The target is nblA, a phycobilisome degradation protein from cyanobacteria: MNVISQIAKQALATGYLTLEAEERLRLLLQQTEYGLEDFQAFMLLQKEAMKGRVRQESRELWRSHQHITAAV

The starting binder is a nanobody: QVQLQESGGGLVQPGSSLRLSCAASGFNFGEYLMHWVRQAPGKGPEWVSSISGKYGAKNYATSVKGRFSISRDNPSKTLYLQMNSLRPEDSAVYYCAAIYIASDSLLLEDIDYRGQGTQVTVSS

Predicted complex (target, then binder):
Amino acid sequence: MNVISQIAKQALATGYLTLEAEERLRLLLQQTEYGLEDFQAFMLLQKEAMKGRVRQESRELWRSHQHITAAV
Amino acid sequence: QVQLQESGGGLVQPGSSLRLSCAASGFNFGEYLMHWVRQAPGKGPEWVSSISGKYGAKNYATSVKGRFSISRDNPSKTLYLQMNSLRPEDSAVYYCAAIYIASDSLLLEDIDYRGQGTQVTVSS
Repeated sequence: MNVISQIAKQALATGYLTLEAEERLRLLLQQTEYGLEDFQAFMLLQKEAMKGRVRQESRELWRSHQHITAAV
Repeated sequence: QVQLQESGGGLVQPGSSLRLSCAASGFNFGEYLMHWVRQAPGKGPEWVSSISGKYGAKNYATSVKGRFSISRDNPSKTLYLQMNSLRPEDSAVYYCAAIYIASDSLLLEDIDYRGQGTQVTVSS
């Protein structure tokens, strides 16, 4: 099963990576066996995120937290 | 300043071994998934192998599995690729690269974290 590829392709299609999907990608990339198709899909997700075509929920929350923390 | 510098390439005979090194600086090396990509003339980049930072999990492309071994030494911020039983089709420029994956975050930014590469040429 190409689980990393499935998650990455869904995020590419919607333009958004949720907290849940990100957590799954983190664990899969760190702990499981995957192949070329999975890694290529993840690299495409990263490239498209850098172009602004995919947003990360975690990154949006992190920026909000930094603004709140800096204001305190 | 993020820097990655590959070394250890060369011209060798089929069946030979080479060990590539990648010296890293300017980032928290242990929080990055490190990987090797190779590019032969006229071809697109090909993923070779990766190693996670936290768990040290290793993954390989089918074409190199059983012949190549990836490793890292986090204190010295160095990534390695041991290449055994080299074949002419392994000839390429080899690049190391990094992806930020911490226990609680994943950064998708495409930061150009790869060096100039090191040439591996396997010829009879």

The site is mostly helical. Target Leu29, Phe39, Phe42, Met43 and Leu45 offer hydrophobic surface, with polar residues such as Glu22, Arg26, Gln30, Gln46 and Gln56 alongside. The binder's CDR1 meets Phe39, its CDR2 follows the stretch from Gln30 to Tyr34, and its CDR3 covers Phe42 and the surrounding surface. Numbering is sequential along each chain and follows no antibody scheme.

All structures and binding changes here are computed predictions, with nothing measured in a laboratory. Each variant is made from and compared with the incumbent, the best design so far, which at first is the starting nanobody.

What does S50A do in CDR2?

Result: The variant is predicted to bind worse and is dropped. Binder Ser50 hydrogen-bonds to target Tyr34, and alanine lacks the hydroxyl to do so. Losing that bond is a plausible cause, although the new complex cannot be modelled reliably.

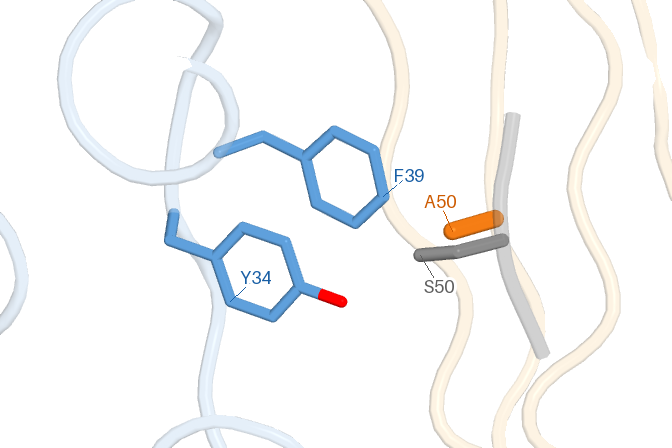
S50A beside target Tyr34 and Phe39, with the old side chain gray, the new one orange and target residues blue. Dashes in these pictures mark polar contacts in a single prediction; only those that persist from model to model count as bonds in the text.

How do I99T and E109D fare together in CDR3?

Result: The pair ranks lower. Binder Ile99 rests against target Phe39, Phe42 and Met43, while binder Glu109 forms a salt bridge with Arg59 and a backbone hydrogen bond to Gln46. Both replacements are smaller and may fall short of their partners, but no dependable structure shows this.

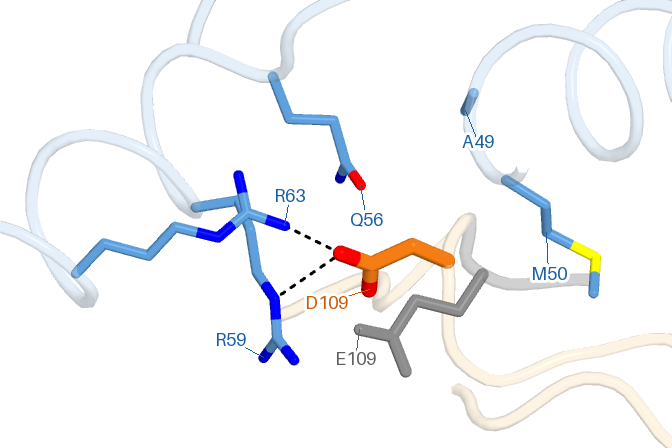
E109D near target Gln56, Arg59 and Arg63.

What happens when S105Y and D110Y bring tyrosines into CDR3?

Result: They are predicted to diminish binding. Binder Ser105 only grazes target Glu22 and Arg26, and binder Asp110 lies against Met50. The rings may be hard to accommodate, but their placement is uncertain and neither can be blamed alone.

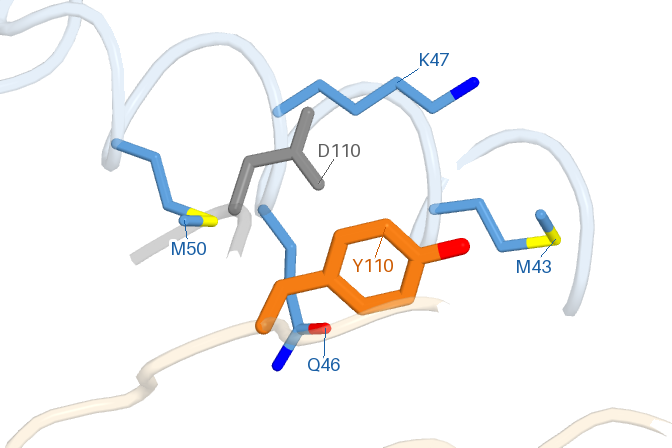
D110Y with target Met43, Gln46, Lys47 and Met50.

How does I99Y perform by itself?

Result: It ranks lower than the incumbent. The binder's isoleucine sits among target Phe39, Phe42 and Met43, where a larger ring with a polar tip may fit poorly. That is an inference from the old contacts, since the variant has no reliable binding geometry.

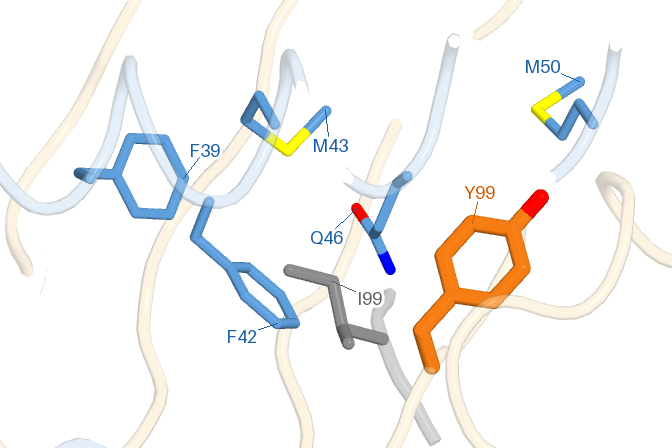
I99Y among target Phe39, Phe42, Met43 and Gln46.

What comes of combining A102Y with L106R?

Result: Predicted binding is worse. Binder Ala102 hardly meets target Arg26 and Gln30, whereas binder Leu106 nestles against Glu22, Leu25, Arg26 and Phe42. Arginine would bring positive charge to a partly hydrophobic patch beside Arg26, and tyrosine could crowd the loop. The modelled complex is too uncertain to separate these possibilities.

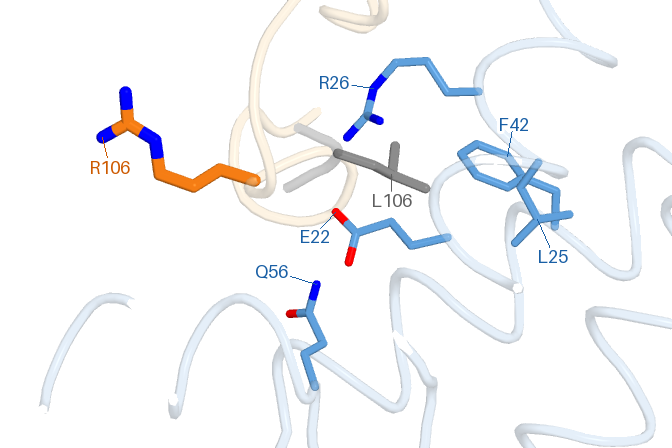
L106R with target Glu22, Leu25, Arg26 and Phe42.

What is the effect of I99W?

Result: This variant ranks lower, and it cannot be placed on the target with confidence. Tryptophan, like tyrosine, is much bulkier than isoleucine. The two outcomes suggest limited room beside target Phe39, Phe42 and Met43, even for a hydrophobic ring.

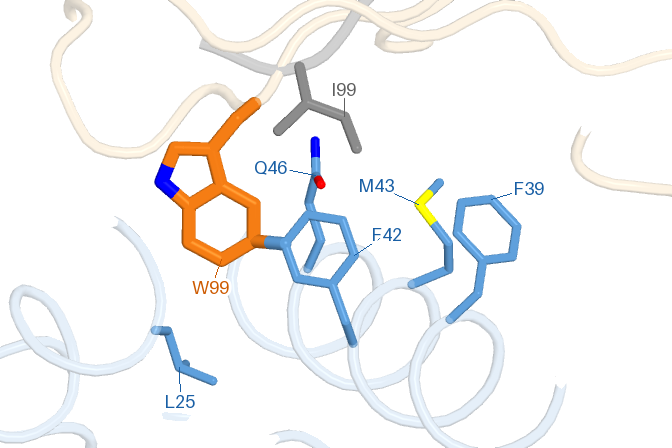
I99W near target Phe39, Phe42 and Met43.

How does CDR2 respond to S52F?

Result: The substitution is predicted to diminish binding. Binder Ser52 touches target Gln30 and hydrogen-bonds to its backbone. Phenylalanine cannot make that side-chain bond and probably needs more space, though no trustworthy structure emerges to confirm it.

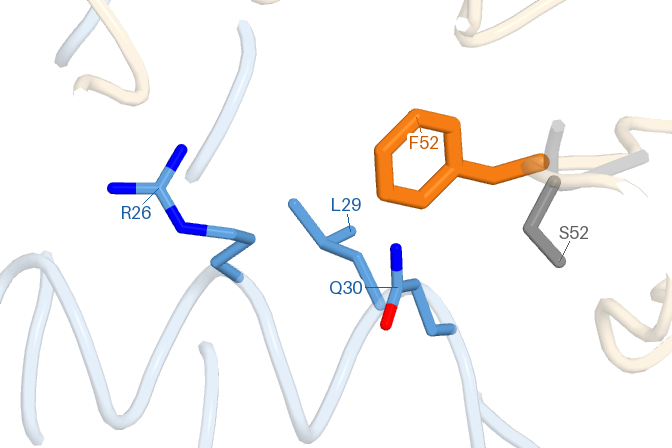
S52F beside target Arg26, Leu29 and Gln30.

What does the negative charge of S105E do?

Result: The variant ranks about the same, so the starting design remains the incumbent. Like serine, the binder's glutamate only brushes target Glu22 and Arg26. An opposite charge nearby does not guarantee a salt bridge.

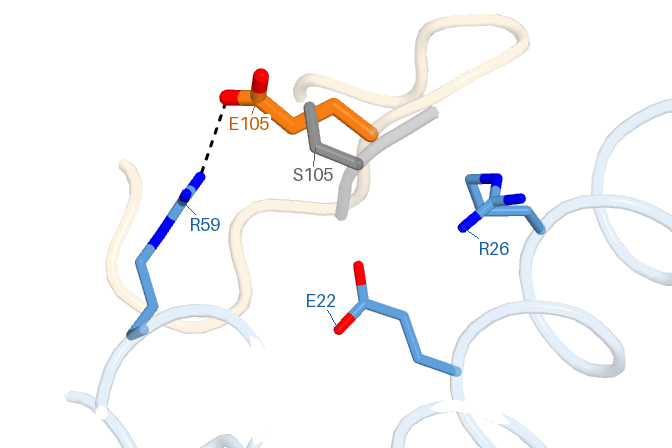
S105E with target Glu22, Arg26 and Arg59.

What follows from H35Y in CDR1 together with A102G in CDR3?

Result: This variant is predicted to bind better and becomes the incumbent. Binder His35 contacts target Phe39 and Met43, while Tyr35 keeps only Phe39. Gly102 makes a backbone hydrogen bond to target Arg26, which alanine scarcely reaches.

Elsewhere in the binder, the backbones of Ile101 and Asp104 gain bonds to target Gln30 and Arg26 respectively, and Ser105 bonds to target Ser58. Ile101 gives up packing against Arg26 and Leu29, and binder Ser103 loses its bond to Arg26. Glycine's flexibility may let the loop resettle, but the credit belongs to the pair.

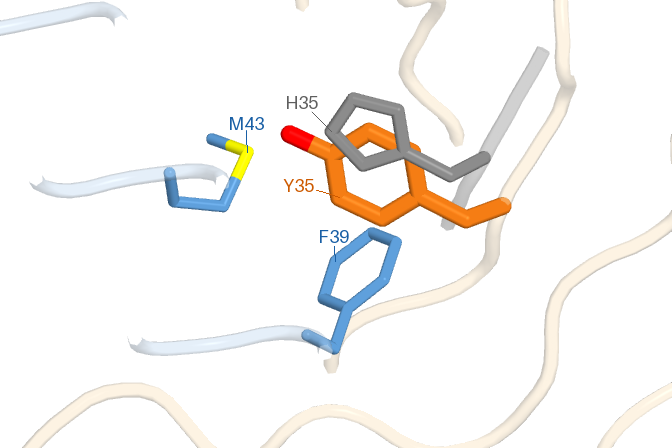
H35Y beside target Phe39 and Met43.

How do Y55E and D104W compare with the new incumbent?

Result: They rank far lower. Binder Tyr55 lies against target Gln30 and Gln31, but glutamate retains only Gln31. Binder Trp104 reaches target Trp62 and loses the backbone bond that Asp104 makes to Arg26. The new packing, which includes binder Leu107 against target Leu17, apparently does not repay the losses.

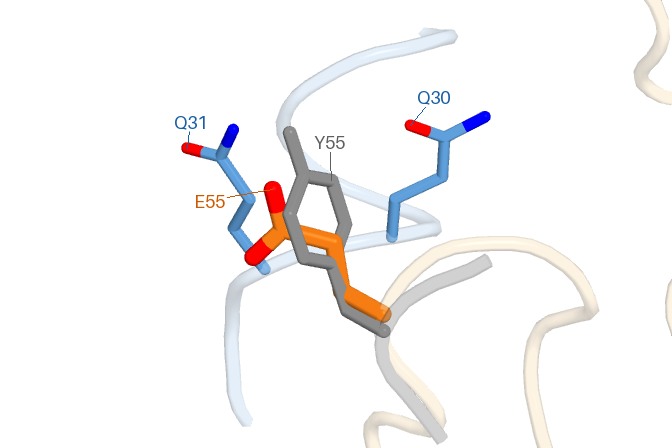
Y55E next to target Gln30 and Gln31.

What if I99T is paired with L106G?

Result: Predicted binding is essentially unchanged, and neither substitution is kept. Binder Thr99 trades hydrophobic packing for a hydrogen bond to target Gln46. Gly106 loses most of leucine's contacts, but neighbouring Leu107 now meets target Glu22 and Leu25 and bonds to Glu22 through its backbone. These gains may offset the losses, which include hydrogen bonds from binder Asp104 and Ser105.

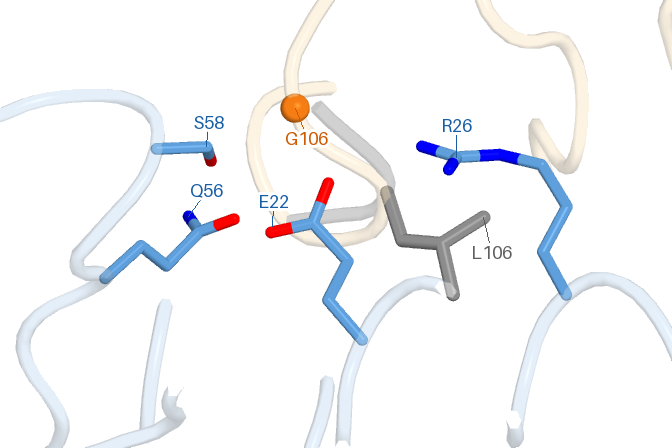
L106G, with the old binder laid onto the new pose, near target Glu22, Arg26, Gln56 and Ser58.

Where do S52T and L106T leave the design?

Result: It is predicted to bind far worse, with no credible arrangement of the complex. In the incumbent, Ser52 bonds to the backbone of target Gln30, and Leu106 contacts target Glu22, Leu25, Arg26 and Phe42. Threonine branches close to the backbone and could disturb either site.

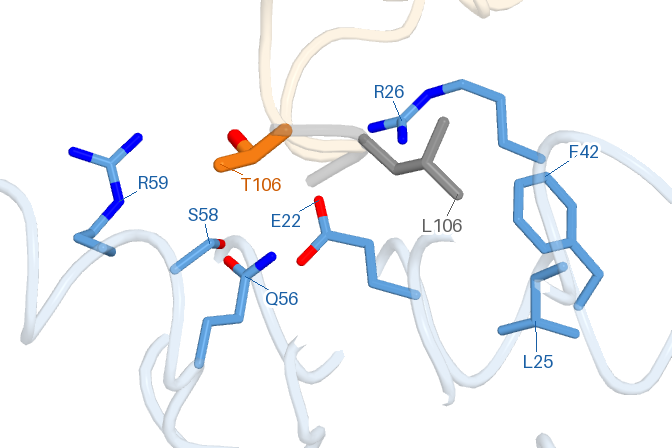
L106T among target Glu22, Leu25, Arg26 and Phe42.

What do L107F and I111N do in CDR3?

Result: Together they are predicted to boost binding, and both are carried forward. Binder Phe107 keeps leucine's contacts with target Phe42, Leu45, Gln46, Ala49 and Gln56, and also reaches Leu17. Binder Ile111 only skims Gln46, and Asn111 has no persistent target contact.

Binder Ile99 and Asp112 gain packing against Gln46, while Ile99 leaves target Phe39 and binder Glu109 loses its bond to Gln46. The ring plausibly fills a largely hydrophobic pocket more completely, though its effect is not isolated.

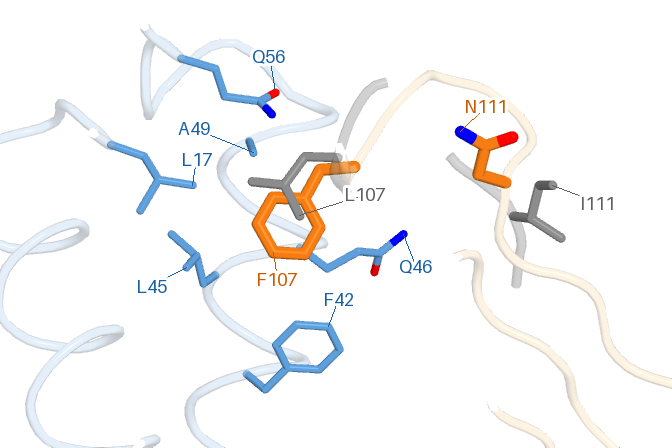
L107F and I111N with target Leu17, Phe42, Leu45, Gln46, Ala49 and Gln56.

How does Y35M fare alongside S105Y?

Result: The variant ranks far lower. Binder Met35 touches target Met43 as well as Phe39, and binder Tyr105 replaces the hydrogen bond to Ser58 with packing against Ser58 and Arg59. Meanwhile binder Trp47, Leu108 and Asp112 lose packing against target Gly35, Arg59 and Gln46 respectively. The local gains seem to cost fit elsewhere.

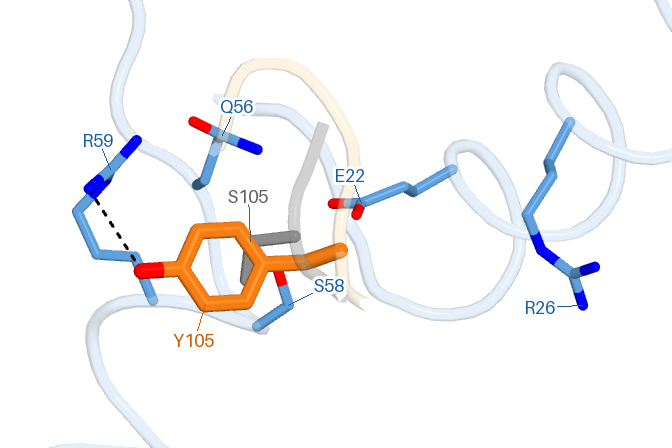
S105Y near target Gln56, Ser58 and Arg59.

What does D112T do on its own?

Result: It ranks higher and joins the incumbent. Threonine, like aspartate, sits against target Gln46. Binder Ser105 gains a hydrogen bond to target Gln56, while binder Leu106 loses its backbone bond there and binder Leu33 parts from Leu29. Removing a charge may help, but the contacts do not clearly explain the gain.

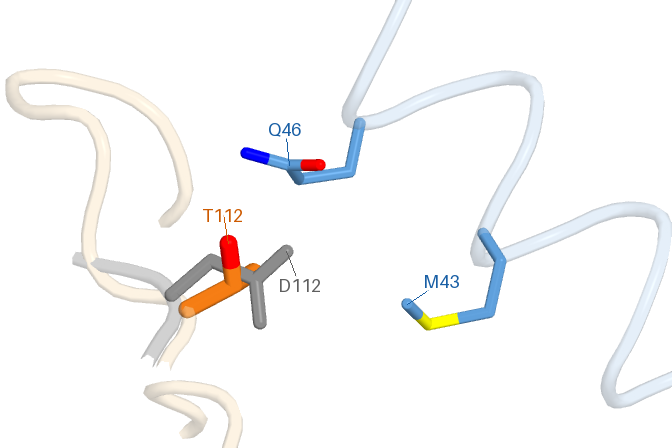
D112T beside target Met43 and Gln46.

What is the consequence of Y35A?

Result: Binding is predicted to be worse. Binder Tyr35 leans on target Phe39, which alanine can hardly reach, and binder Ile99 also loses contact with Phe42 and Gln46. The ring may therefore both cover Phe39 and support nearby packing.

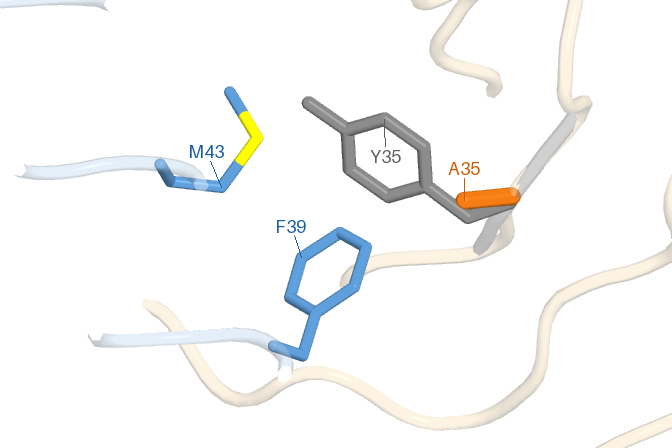
Y35A with target Phe39 and Met43.

What difference does the added hydroxyl of F107Y make?

Result: It is predicted to diminish binding. Binder Phe107 contacts target Leu17, Phe42, Leu45, Gln46, Ala49 and Gln56, whereas tyrosine merely grazes Gln56. The pocket probably disfavors burying a polar group. Binder Ile99 and Asp104 also lose contacts, and new packing by binder Leu33, Val37 and Trp47 does not appear to compensate.

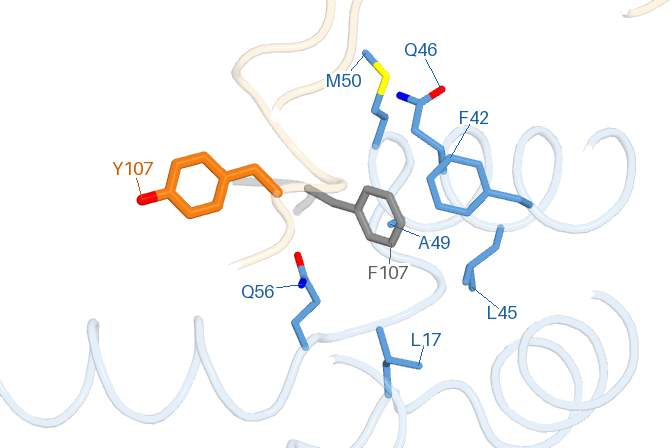
F107Y with target Leu17, Phe42, Leu45, Ala49 and Gln56.

How does S50F perform in CDR2?

Result: The variant ranks lower, and the incumbent stands. Phenylalanine packs against target Tyr34 in place of serine's hydrogen bond. Binder Ala57 gains contact with target Thr32, but binder Asn59 loses its bond to the Thr32 backbone, Lys65 its salt bridge with target Glu33, and Leu108 its packing against target Arg59. Since alanine also ranks lower here, serine's hydroxyl probably matters.

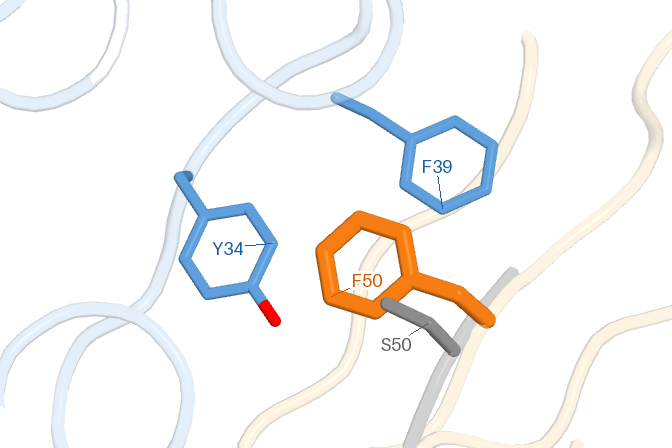
S50F beside target Tyr34 and Phe39.

The best design overall carries H35Y, A102G, L107F, I111N and D112T. It is predicted to bind far better than the start, with a confidently modelled interface.

Its sequence is: QVQLQESGGGLVQPGSSLRLSCAASGFNFGEYLMYWVRQAPGKGPEWVSSISGKYGAKNYATSVKGRFSISRDNPSKTLYLQMNSLRPEDSAVYYCAAIYIGSDSLFLEDNTYRGQGTQVTVSS

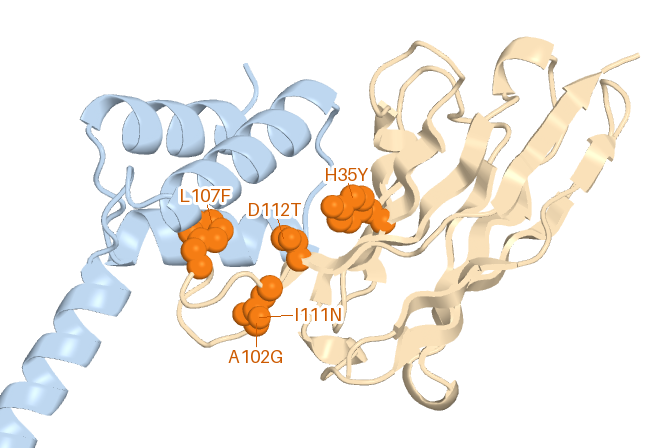
The whole final complex, with the target pale blue, the binder pale orange and side chains that differ from the start as orange spheres.

Against this target, the predictions favor closely fitted hydrophobic side chains bordered by small polar ones. Binder position 107 suits phenylalanine, facing target Leu17, Phe42, Leu45 and Ala49, and position 35 suits tyrosine against Phe39. Binder Ile99 and Leu106 add packing around Phe42, although replacing them together with threonine and glycine is tolerated.

Along target Gln30 to Tyr34, the predictions favor keeping the hydrogen bonds of binder Ser50 and Ser52, accompanied by Tyr55, Asn59 and Lys65. In CDR3 they favor threonine over aspartate at 112, and a loop in which Gly102 and Asp104 offer their backbones to target Arg26 while Ser105 bonds to target Gln56 and Ser58.

The changes to avoid are large aromatics at binder position 99, phenylalanine at 50 or 52, alanine at 35 or 50, and tyrosine at 107. Tyrosine at 105 and glutamate at 55 are also suspect, though the evidence against them comes only from paired substitutions.